A glutamine stands out on one helix of the target, a plasmid stabilization system protein from Geotalea uraniireducens. It offers a polar amide amid hydrophobic side chains, and the CDR3 loop of the starting nanobody gathers around it.

Target sequence: MNKSMKIRFFPSAEAELQDAVNYFNSQCEGLGFEFAAEIQRTIERIISNPEAWTKLSVYCHRCRTKRFPHAVIYYIENNLLFVVSIMHMKREPNSWRTYLPPHKQ

Starting nanobody: QVQLQESGGGLVQAGGSLRLSCTVSGRTPSNFSLGWFRQAAGKGREFVAAMSWSGGSTYHTDSVKGRFTISKDSAKNTMYLQMNSLKPEDTAVYYCAHGRGSIFLTSERYYDNWGQGTQVTVSS

Computed backbone of the complex, before any changes:
């Protein structure tokens, strides 16, 4: 059903993923690339069942990774999956809202 | 709309070198990723390498690491893939791709715009 959905990262999510990859690689060689692979698997779970995951607002959902303390914050519009944040679960729970325009917060 | 044009493919003997070019035109965001993918006959597209355009970070798949080098010429809006020590297994159609994801996310689904491809054939 949603197997051809295109994916767009917000600049915030791009930066957060880059920072996490750098951080994990600095802790253990290659671990950051394992983290990126886990993010890809998490996005595949989202695409397979986009409405199955915790609803945070009118538009946004959260899907947790299985192997890391991170979650993908996302919304779907016009068959596009927008990745708003790659968020460590210990961060302030609503920090991702500032990445969105007011009408999507 | 972003448009991509590859060039530089051809026939080369094993151990040889080629340089592929990908020229970007049309409207682009200030921050984007360009990637090289390849598709061998009867197979799906596979990730080869990518770069973050403004940041300059690069990432290569393990099978080409040390042999292929990705670079750019900002003045020409052109990305290059220098391919050294070519092997018959490198034979494929090579595609340039433009996306707004991370260079570490290697599936084609993270790339929105694609060139038409350029054939690279490596003979033994």
């Amino acid at each position: 059903m949603n197997k051809s959905m295109k994916i767009r990262f917000f600049p915030s999510a791009e930066a957060e993923l880059q920072d996490a990859v750098n951080y994990f690689n600095s802790q253990c060689e290659g671990l950051g690339f394992e983290f990126a692979a886990e993010i890809q698997r998490t996005i595949e779970r989202i695409i397979s069942n986009p409405e199955a995951w915790t609803k945070l607002s009118v538009y946004c959902h959260r899907c947790r990774t299985k192997r890391f303390p991170h979650a993908v914050i996302y919304y779907i519009e016009n068959n596009l999956l927008f990745v708003v944040s790659i968020m460590h679960m210990k961060r302030e729970p609503n920090s991702w809202r500032t990445y969105l325009p007011p009408h999507k917060q | 709309q972003v448009q991509l044009q590859e060039s530089g493919g051809g026939l080369v003997q094993a151990g040889g070198s080629l340089r592929l070019s990908c020229t970007v035109s049309g409207r682009t965001p200030s921050n984007f990723s360009l990637g090289w993918f390849r598709q061998a006959a009867g197979k799906g597209r596979e990730f080869v390498a990518a770069m973050s355009w403004s940041g300059g970070s690069t990432y290569h798949t393990d099978s080409v690491k040390g042999r292929f080098t990705i670079s750019k010429d900002s003045a020409k809006n052109t990305m290059y893939l220098q391919m050294n020590s070519l092997k018959p297994e490198d034979t494929a159609v090579y595609y340039c791709a433009h996306g707004r994801g991370s260079i570490f996310l290697t599936s084609e689904r993270y790339y929105d715009n694609w060139g038409q491809g350029t054939q690279v054939t490596v003979s033994s």

Every structure and outcome here is a computed prediction, untested by experiment. Numbering runs sequentially along each chain, with no antibody scheme, and the glutamine is target Gln40. Each variant is made from and compared with the working design, the best so far, which only an improvement replaces.

## R100I

Binder Arg100, in CDR3, sits near the like charge of target Arg8. Can R100I be regarded as beneficial for engaging the target?

Yes, it is predicted to be beneficial, and it is carried forward. Ile100 rests against Arg8 and forms a backbone-to-backbone hydrogen bond with target Phe9. Relief of charge repulsion probably lets the loop settle against this strand.

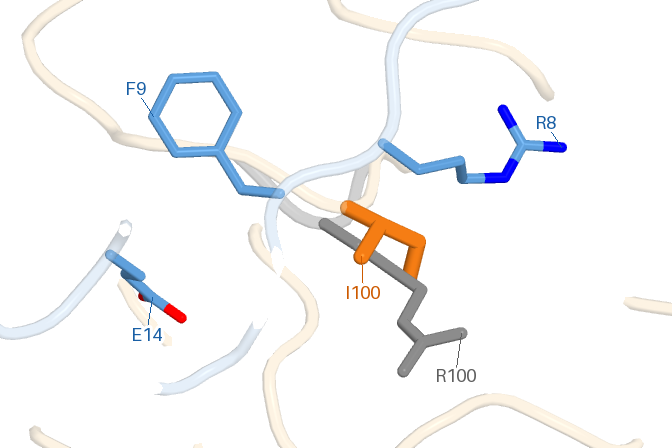
R100I is shown with the old side chain in gray, the new one in orange, and target Arg8, Phe9 and Glu14 in blue. Only one of the repeated predictions is pictured each time, with dashes for its possible hydrogen bonds; the text follows the consensus of the predictions, so the two can differ.

## S102P

Does S102P, at a CDR3 serine that leans on target Leu17, enhance binding?

No, predicted binding falls sharply. Pro102 touches target Phe9, Glu14 and Leu17, but binder Ile100 loses its strand contacts. Proline restricts the backbone and removes its amide hydrogen, which may force an unsuitable loop shape.

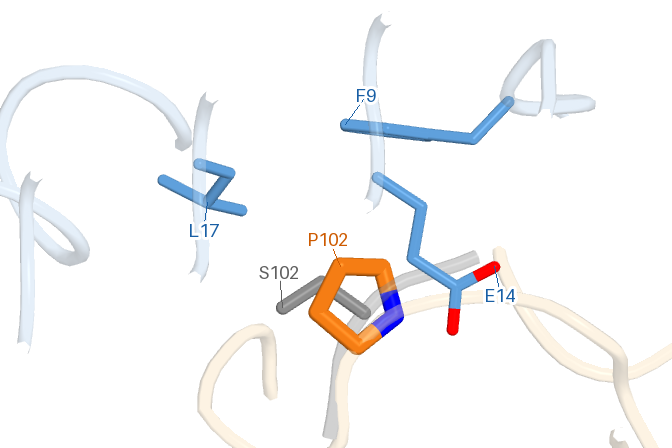
S102P appears beside target Phe9, Glu14 and Leu17.

## Y110N

Binder Tyr110, in CDR3, lies against target Ile7, Gln40 and Ile43. How would you describe the impact of Y110N?

Strongly negative, by prediction. Asn110 only grazes Ile7 and Gln40. A short polar side chain seems unable to replace a ring that covers hydrophobic surface between strand and helix.

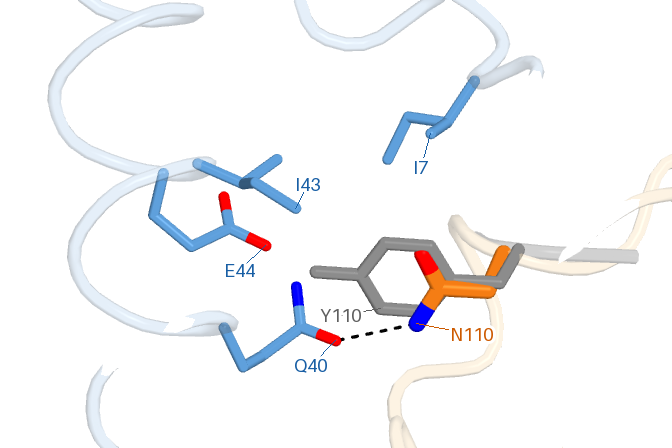
Y110N is drawn with target Ile7, Gln40, Ile43 and Glu44.

## I100R/G101E

Binder Ile100 contacts target Arg8 and Phe9, while its neighbor Gly101 just brushes target Phe9 and Glu14. Is I100R/G101E worth making?

Probably not; binding is predicted to fall steeply. The model cannot place this variant reliably, so no contacts can be read. The substitutions could put like charges near Arg8 and Glu14, but their shares of the loss are unresolved.

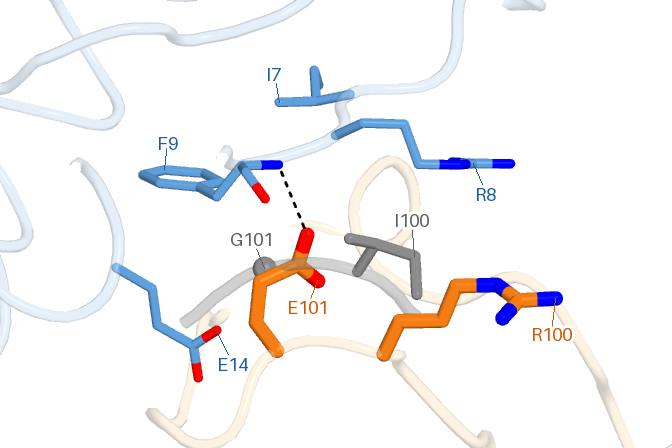
I100R/G101E is shown with target Ile7, Arg8, Phe9 and Glu14.

## G101S

Is G101S beneficial, given that binder Gly101 hardly reaches target Phe9 and Glu14?

No, it is predicted to be about neutral, and glycine stays. Ser101 hydrogen-bonds to Glu14 and the pose shifts. Binder Ile100 trades its previous contacts for packing against target Ile7 and Phe9, while binder Ser102 leaves target Leu17 and bonds to Glu14 through its backbone. Gains and losses appear to cancel.

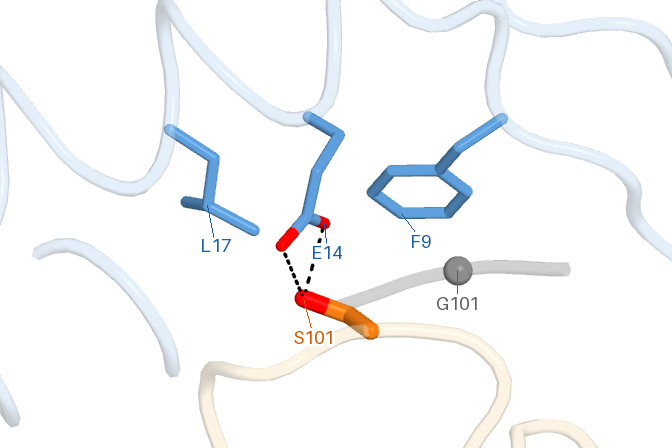
G101S appears with target Phe9, Glu14 and Leu17.

## S33K

Binder Ser33, in CDR1, makes only glancing contact with target Glu14. Does the S33K variant enhance binding?

No, it greatly reduces predicted binding, and no dependable arrangement of the complex emerges. Lysine could in principle pair with glutamate, but there may be no room for its length here.

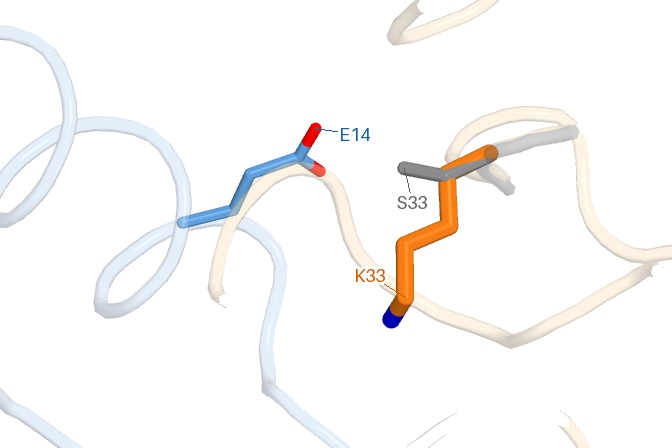
The S33K variant is laid onto the earlier design's pose, beside target Glu14.

## Y110S

What is the impact of Y110S, which replaces the binder ring lying on target Ile7, Gln40 and Ile43?

Very negative, according to the model, which finds no trustworthy pose. Together with the asparagine result, this suggests that the position needs a large packing surface that a small polar residue cannot supply.

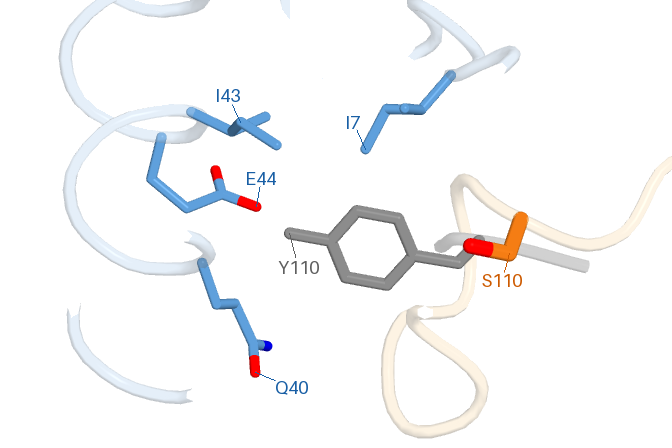
Y110S is shown among target Ile7, Gln40, Ile43 and Glu44.

## S52T/F104M

Binder Ser52, in CDR2, hydrogen-bonds to target Glu14, and Phe104, in CDR3, covers target Gln18, Val21 and Phe33. Is S52T/F104M worth it?

Probably not; a large drop in binding is predicted. Thr52 keeps no lasting contact. Met104 leaves Gln18 and Val21, touching target Phe33 and Ala36 and bonding through its backbone to target Gln40. The lost serine bond, the lost ring or both could be responsible.

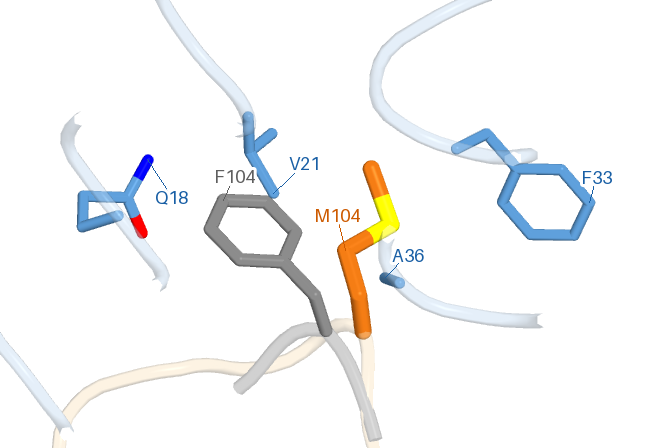
F104M is drawn with target Gln18, Val21, Phe33 and Ala36.

## Y59M/F104Y

Binder Tyr59, in CDR2, meets target Phe33, which binder Phe104 also touches along with target Gln18 and Val21. Can Y59M/F104Y be regarded as beneficial?

Yes, the prediction improves, and both substitutions join the working design. Met59 still meets Phe33, and Tyr104 preserves the ring's packing while adding a hydrogen bond to Gln18. That bond is a plausible contributor, though neither substitution is tested alone.

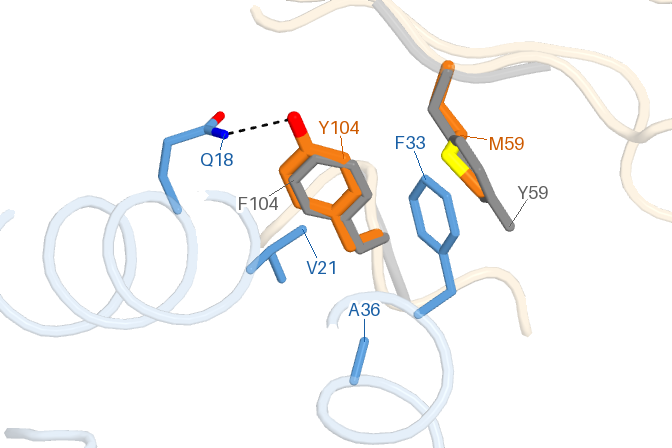
Y59M/F104Y appears with target Gln18, Val21, Phe33 and Ala36.

## G101D

Does G101D enhance binding, at the binder glycine that skims target Phe9 and Glu14?

No, it reduces computed binding. The Asp101 backbone hydrogen-bonds to Glu14, but the two carboxylates lie close and probably repel. The bond from binder Ser57 to target Gln18 also disappears, as does the backbone pairing of binder Ile100 with Phe9.

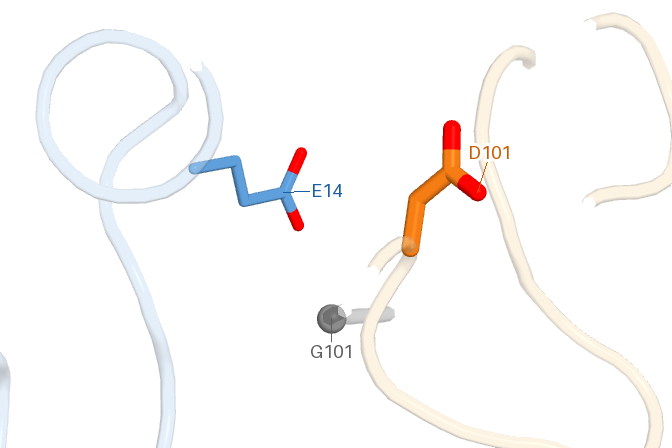
G101D is shown near target Glu14, with the old binder laid onto the new pose.

## R109H

Binder Arg109, in CDR3, lies along target Ile7, Glu44 and Ile47 and forms a salt bridge with Glu44. How does R109H affect binding?

Very negatively, the model predicts. His109 gives up those contacts and touches target Lys3 instead. Shorter and mostly uncharged, histidine probably lacks arginine's reach, though this variant cannot separate lost packing from lost charge.

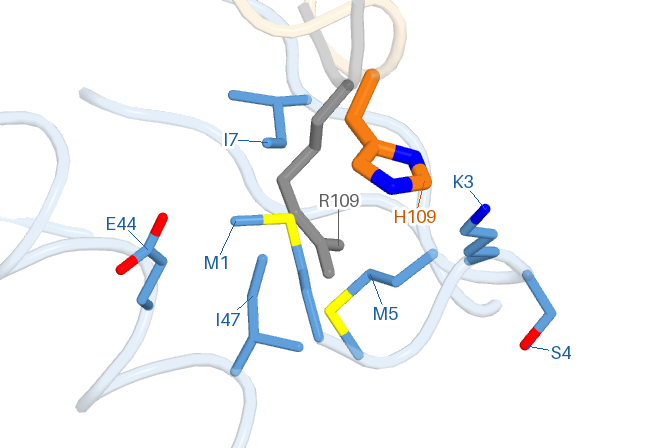
R109H is drawn with target residues including Lys3, Ile7, Glu44 and Ile47.

## L105V

Binder Leu105, in CDR3, nestles among target Phe9, Leu17, Ala36, Ile39 and Gln40. Is L105V worthwhile?

Probably not; binding is expected to be far weaker. Val105 reaches only Phe9, and binder Met59 comes away from target Phe33. Valine is also hydrophobic, but it is shorter and branches next to the backbone, so it likely leaves this pocket underfilled.

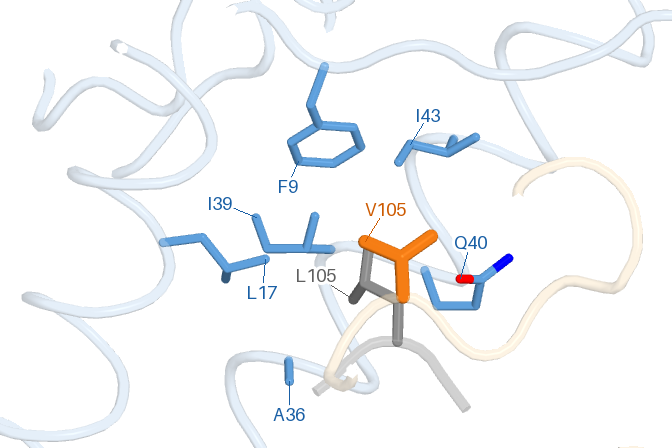
L105V appears among target Phe9, Leu17, Ala36, Ile39, Gln40 and Ile43.

## G101L

Binder Gly101 has only faint contact with target Phe9 and Glu14. Can G101L be considered beneficial?

No, it is predicted to be highly detrimental. Leu101 presses against both residues, but the binder shifts, losing the hydrogen bonds made by its Ser57 and Ile100. Since serine is tolerated despite also moving the pose, leucine's bulk may be the difficulty.

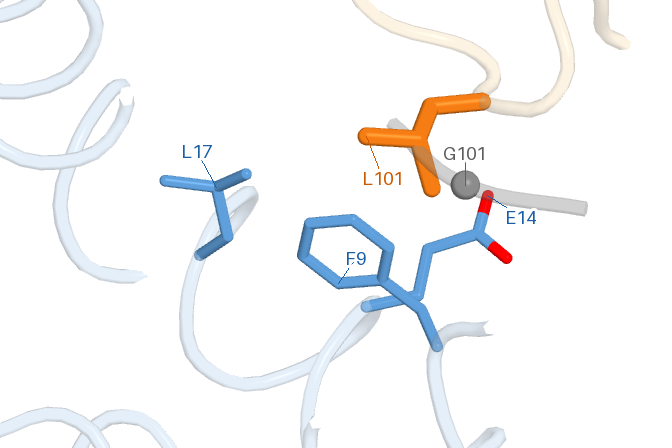
G101L is shown beside target Phe9, Glu14 and Leu17.

## N31D/S52D

Binder Asn31, in CDR1, hydrogen-bonds to the backbone of target Phe9, and binder Ser52 to target Glu14. Does N31D/S52D enhance binding?

No, modelled binding declines. Neither aspartate holds a consistent contact, and binder Ser57 and Ile100 lose their hydrogen bonds. Both substitutions replace a hydrogen-bond donor with a negative charge, probably a poor match for a surface bearing Glu14, although their separate effects are unknown.

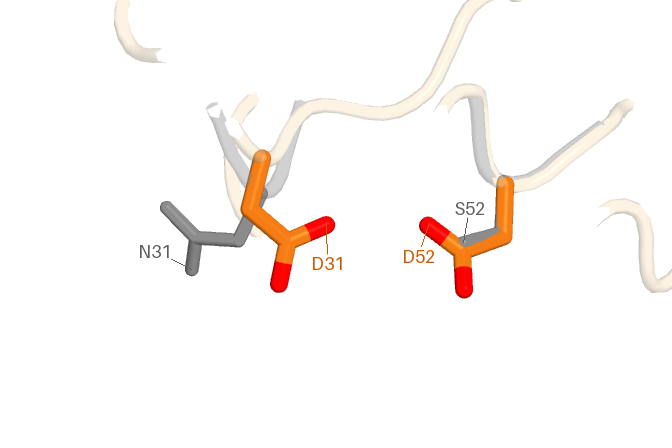
N31D/S52D is shown with the old binder laid onto the new pose and no target residue near enough to draw.

## I100Y/T106D

In CDR3, Ile100 contacts target Arg8 and Phe9, while Thr106 lightly brushes target Gln40. How would you describe the impact of I100Y/T106D?

Severely negative, by prediction. The variant has no reliable pose, so contacts cannot explain the result. A ring crowding the strand or a poorly accommodated charge near Gln40 are both possibilities.

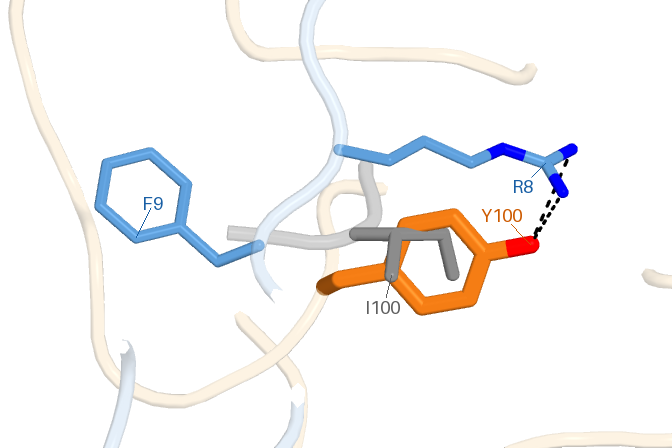
I100Y is drawn with target Arg8 and Phe9.

## Y104H

Binder Tyr104 covers target Gln18, Val21 and Phe33 and hydrogen-bonds to Gln18. Is Y104H worth making?

Probably not; binding is predicted to fall. His104 keeps the bond and the packing with Gln18 and Val21 but misses Phe33, and binder Ser57 loses its bond to Gln18. The smaller, more polar ring apparently cannot span the patch.

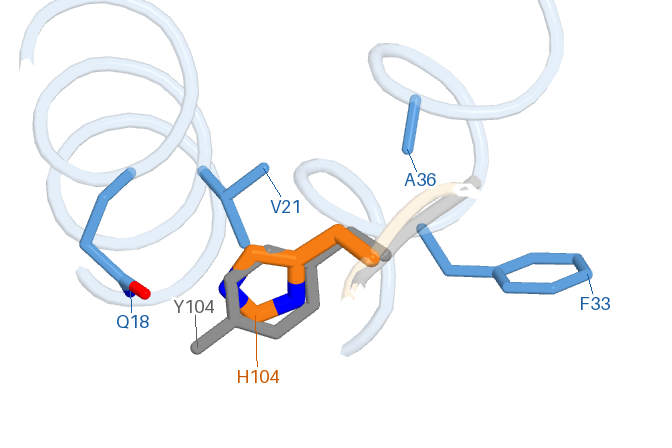
Y104H appears with target Gln18, Val21, Phe33 and Ala36.

## S107E

Binder Ser107, in CDR3, hydrogen-bonds through its backbone to target Gln40. Can S107E be regarded as beneficial?

Yes, a gain is predicted, and the substitution is kept. Glu107 retains the backbone bond and adds packing against Gln40, which may help. However, it sits near the like charge of target Glu44, and binder Arg109 loses its salt bridge and packing with that residue, so the contacts do not fully explain the gain.

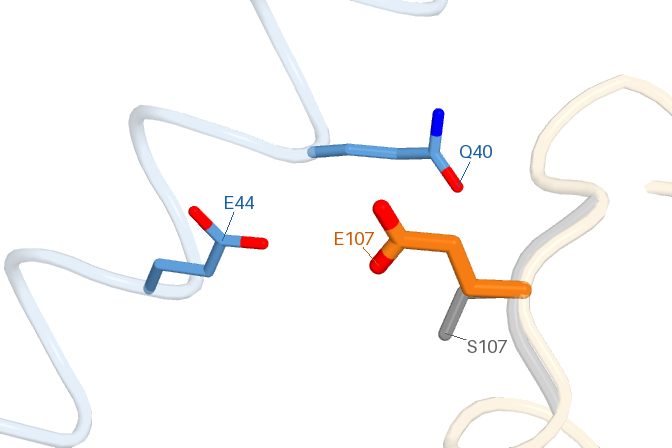
S107E is shown with target Gln40 and Glu44.

## What does this target want from a binder?

The best design overall carries Y59M/R100I/F104Y/S107E. It is predicted to bind far better than the starting nanobody, and its interface is modelled with confidence.

Final sequence: QVQLQESGGGLVQAGGSLRLSCTVSGRTPSNFSLGWFRQAAGKGREFVAAMSWSGGSTMHTDSVKGRFTISKDSAKNTMYLQMNSLKPEDTAVYYCAHGIGSIYLTEERYYDNWGQGTQVTVSS

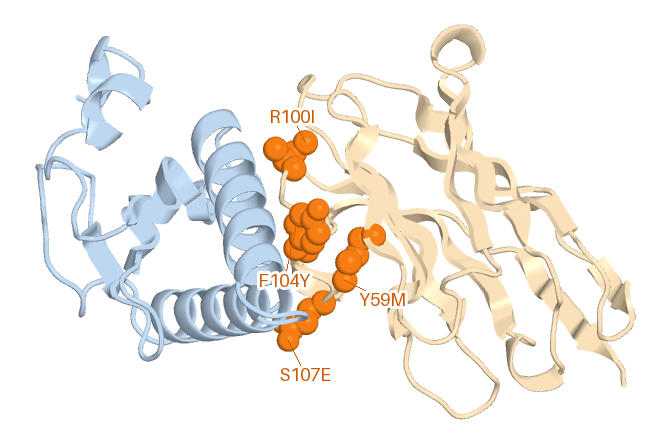
The final complex shows the target in pale blue and the binder in pale orange, with side chains that differ from the start as orange spheres.

The predictions favor an interface carried by CDR3. They call for a large aromatic ring at binder position 104 across target Gln18, Val21 and Phe33, leucine at 105 in the pocket between target Phe9 and the helices, and tyrosine at 110 over target Ile7 and Ile43. Isoleucine is preferred to arginine at binder position 100, beside target Arg8. Arginine is preferred to histidine at 109, even though its salt bridge appears dispensable.

Around this core, the favored design holds target Gln40 through the backbones of binder Thr106 and Glu107, pairs binder Asp112 with target Arg8, and rests binder Met59 on target Phe33. Small neutral polar residues at binder positions 31, 52 and 57 supply further hydrogen bonds.

The predictions disfavor shrinking the core side chains, and they disfavor proline at binder position 102, lysine at 33, bulk or negative charge at 101, and paired aspartates at 31 and 52. A new local contact is not enough to improve predicted binding, so each substitution is best judged by what happens across the whole interface.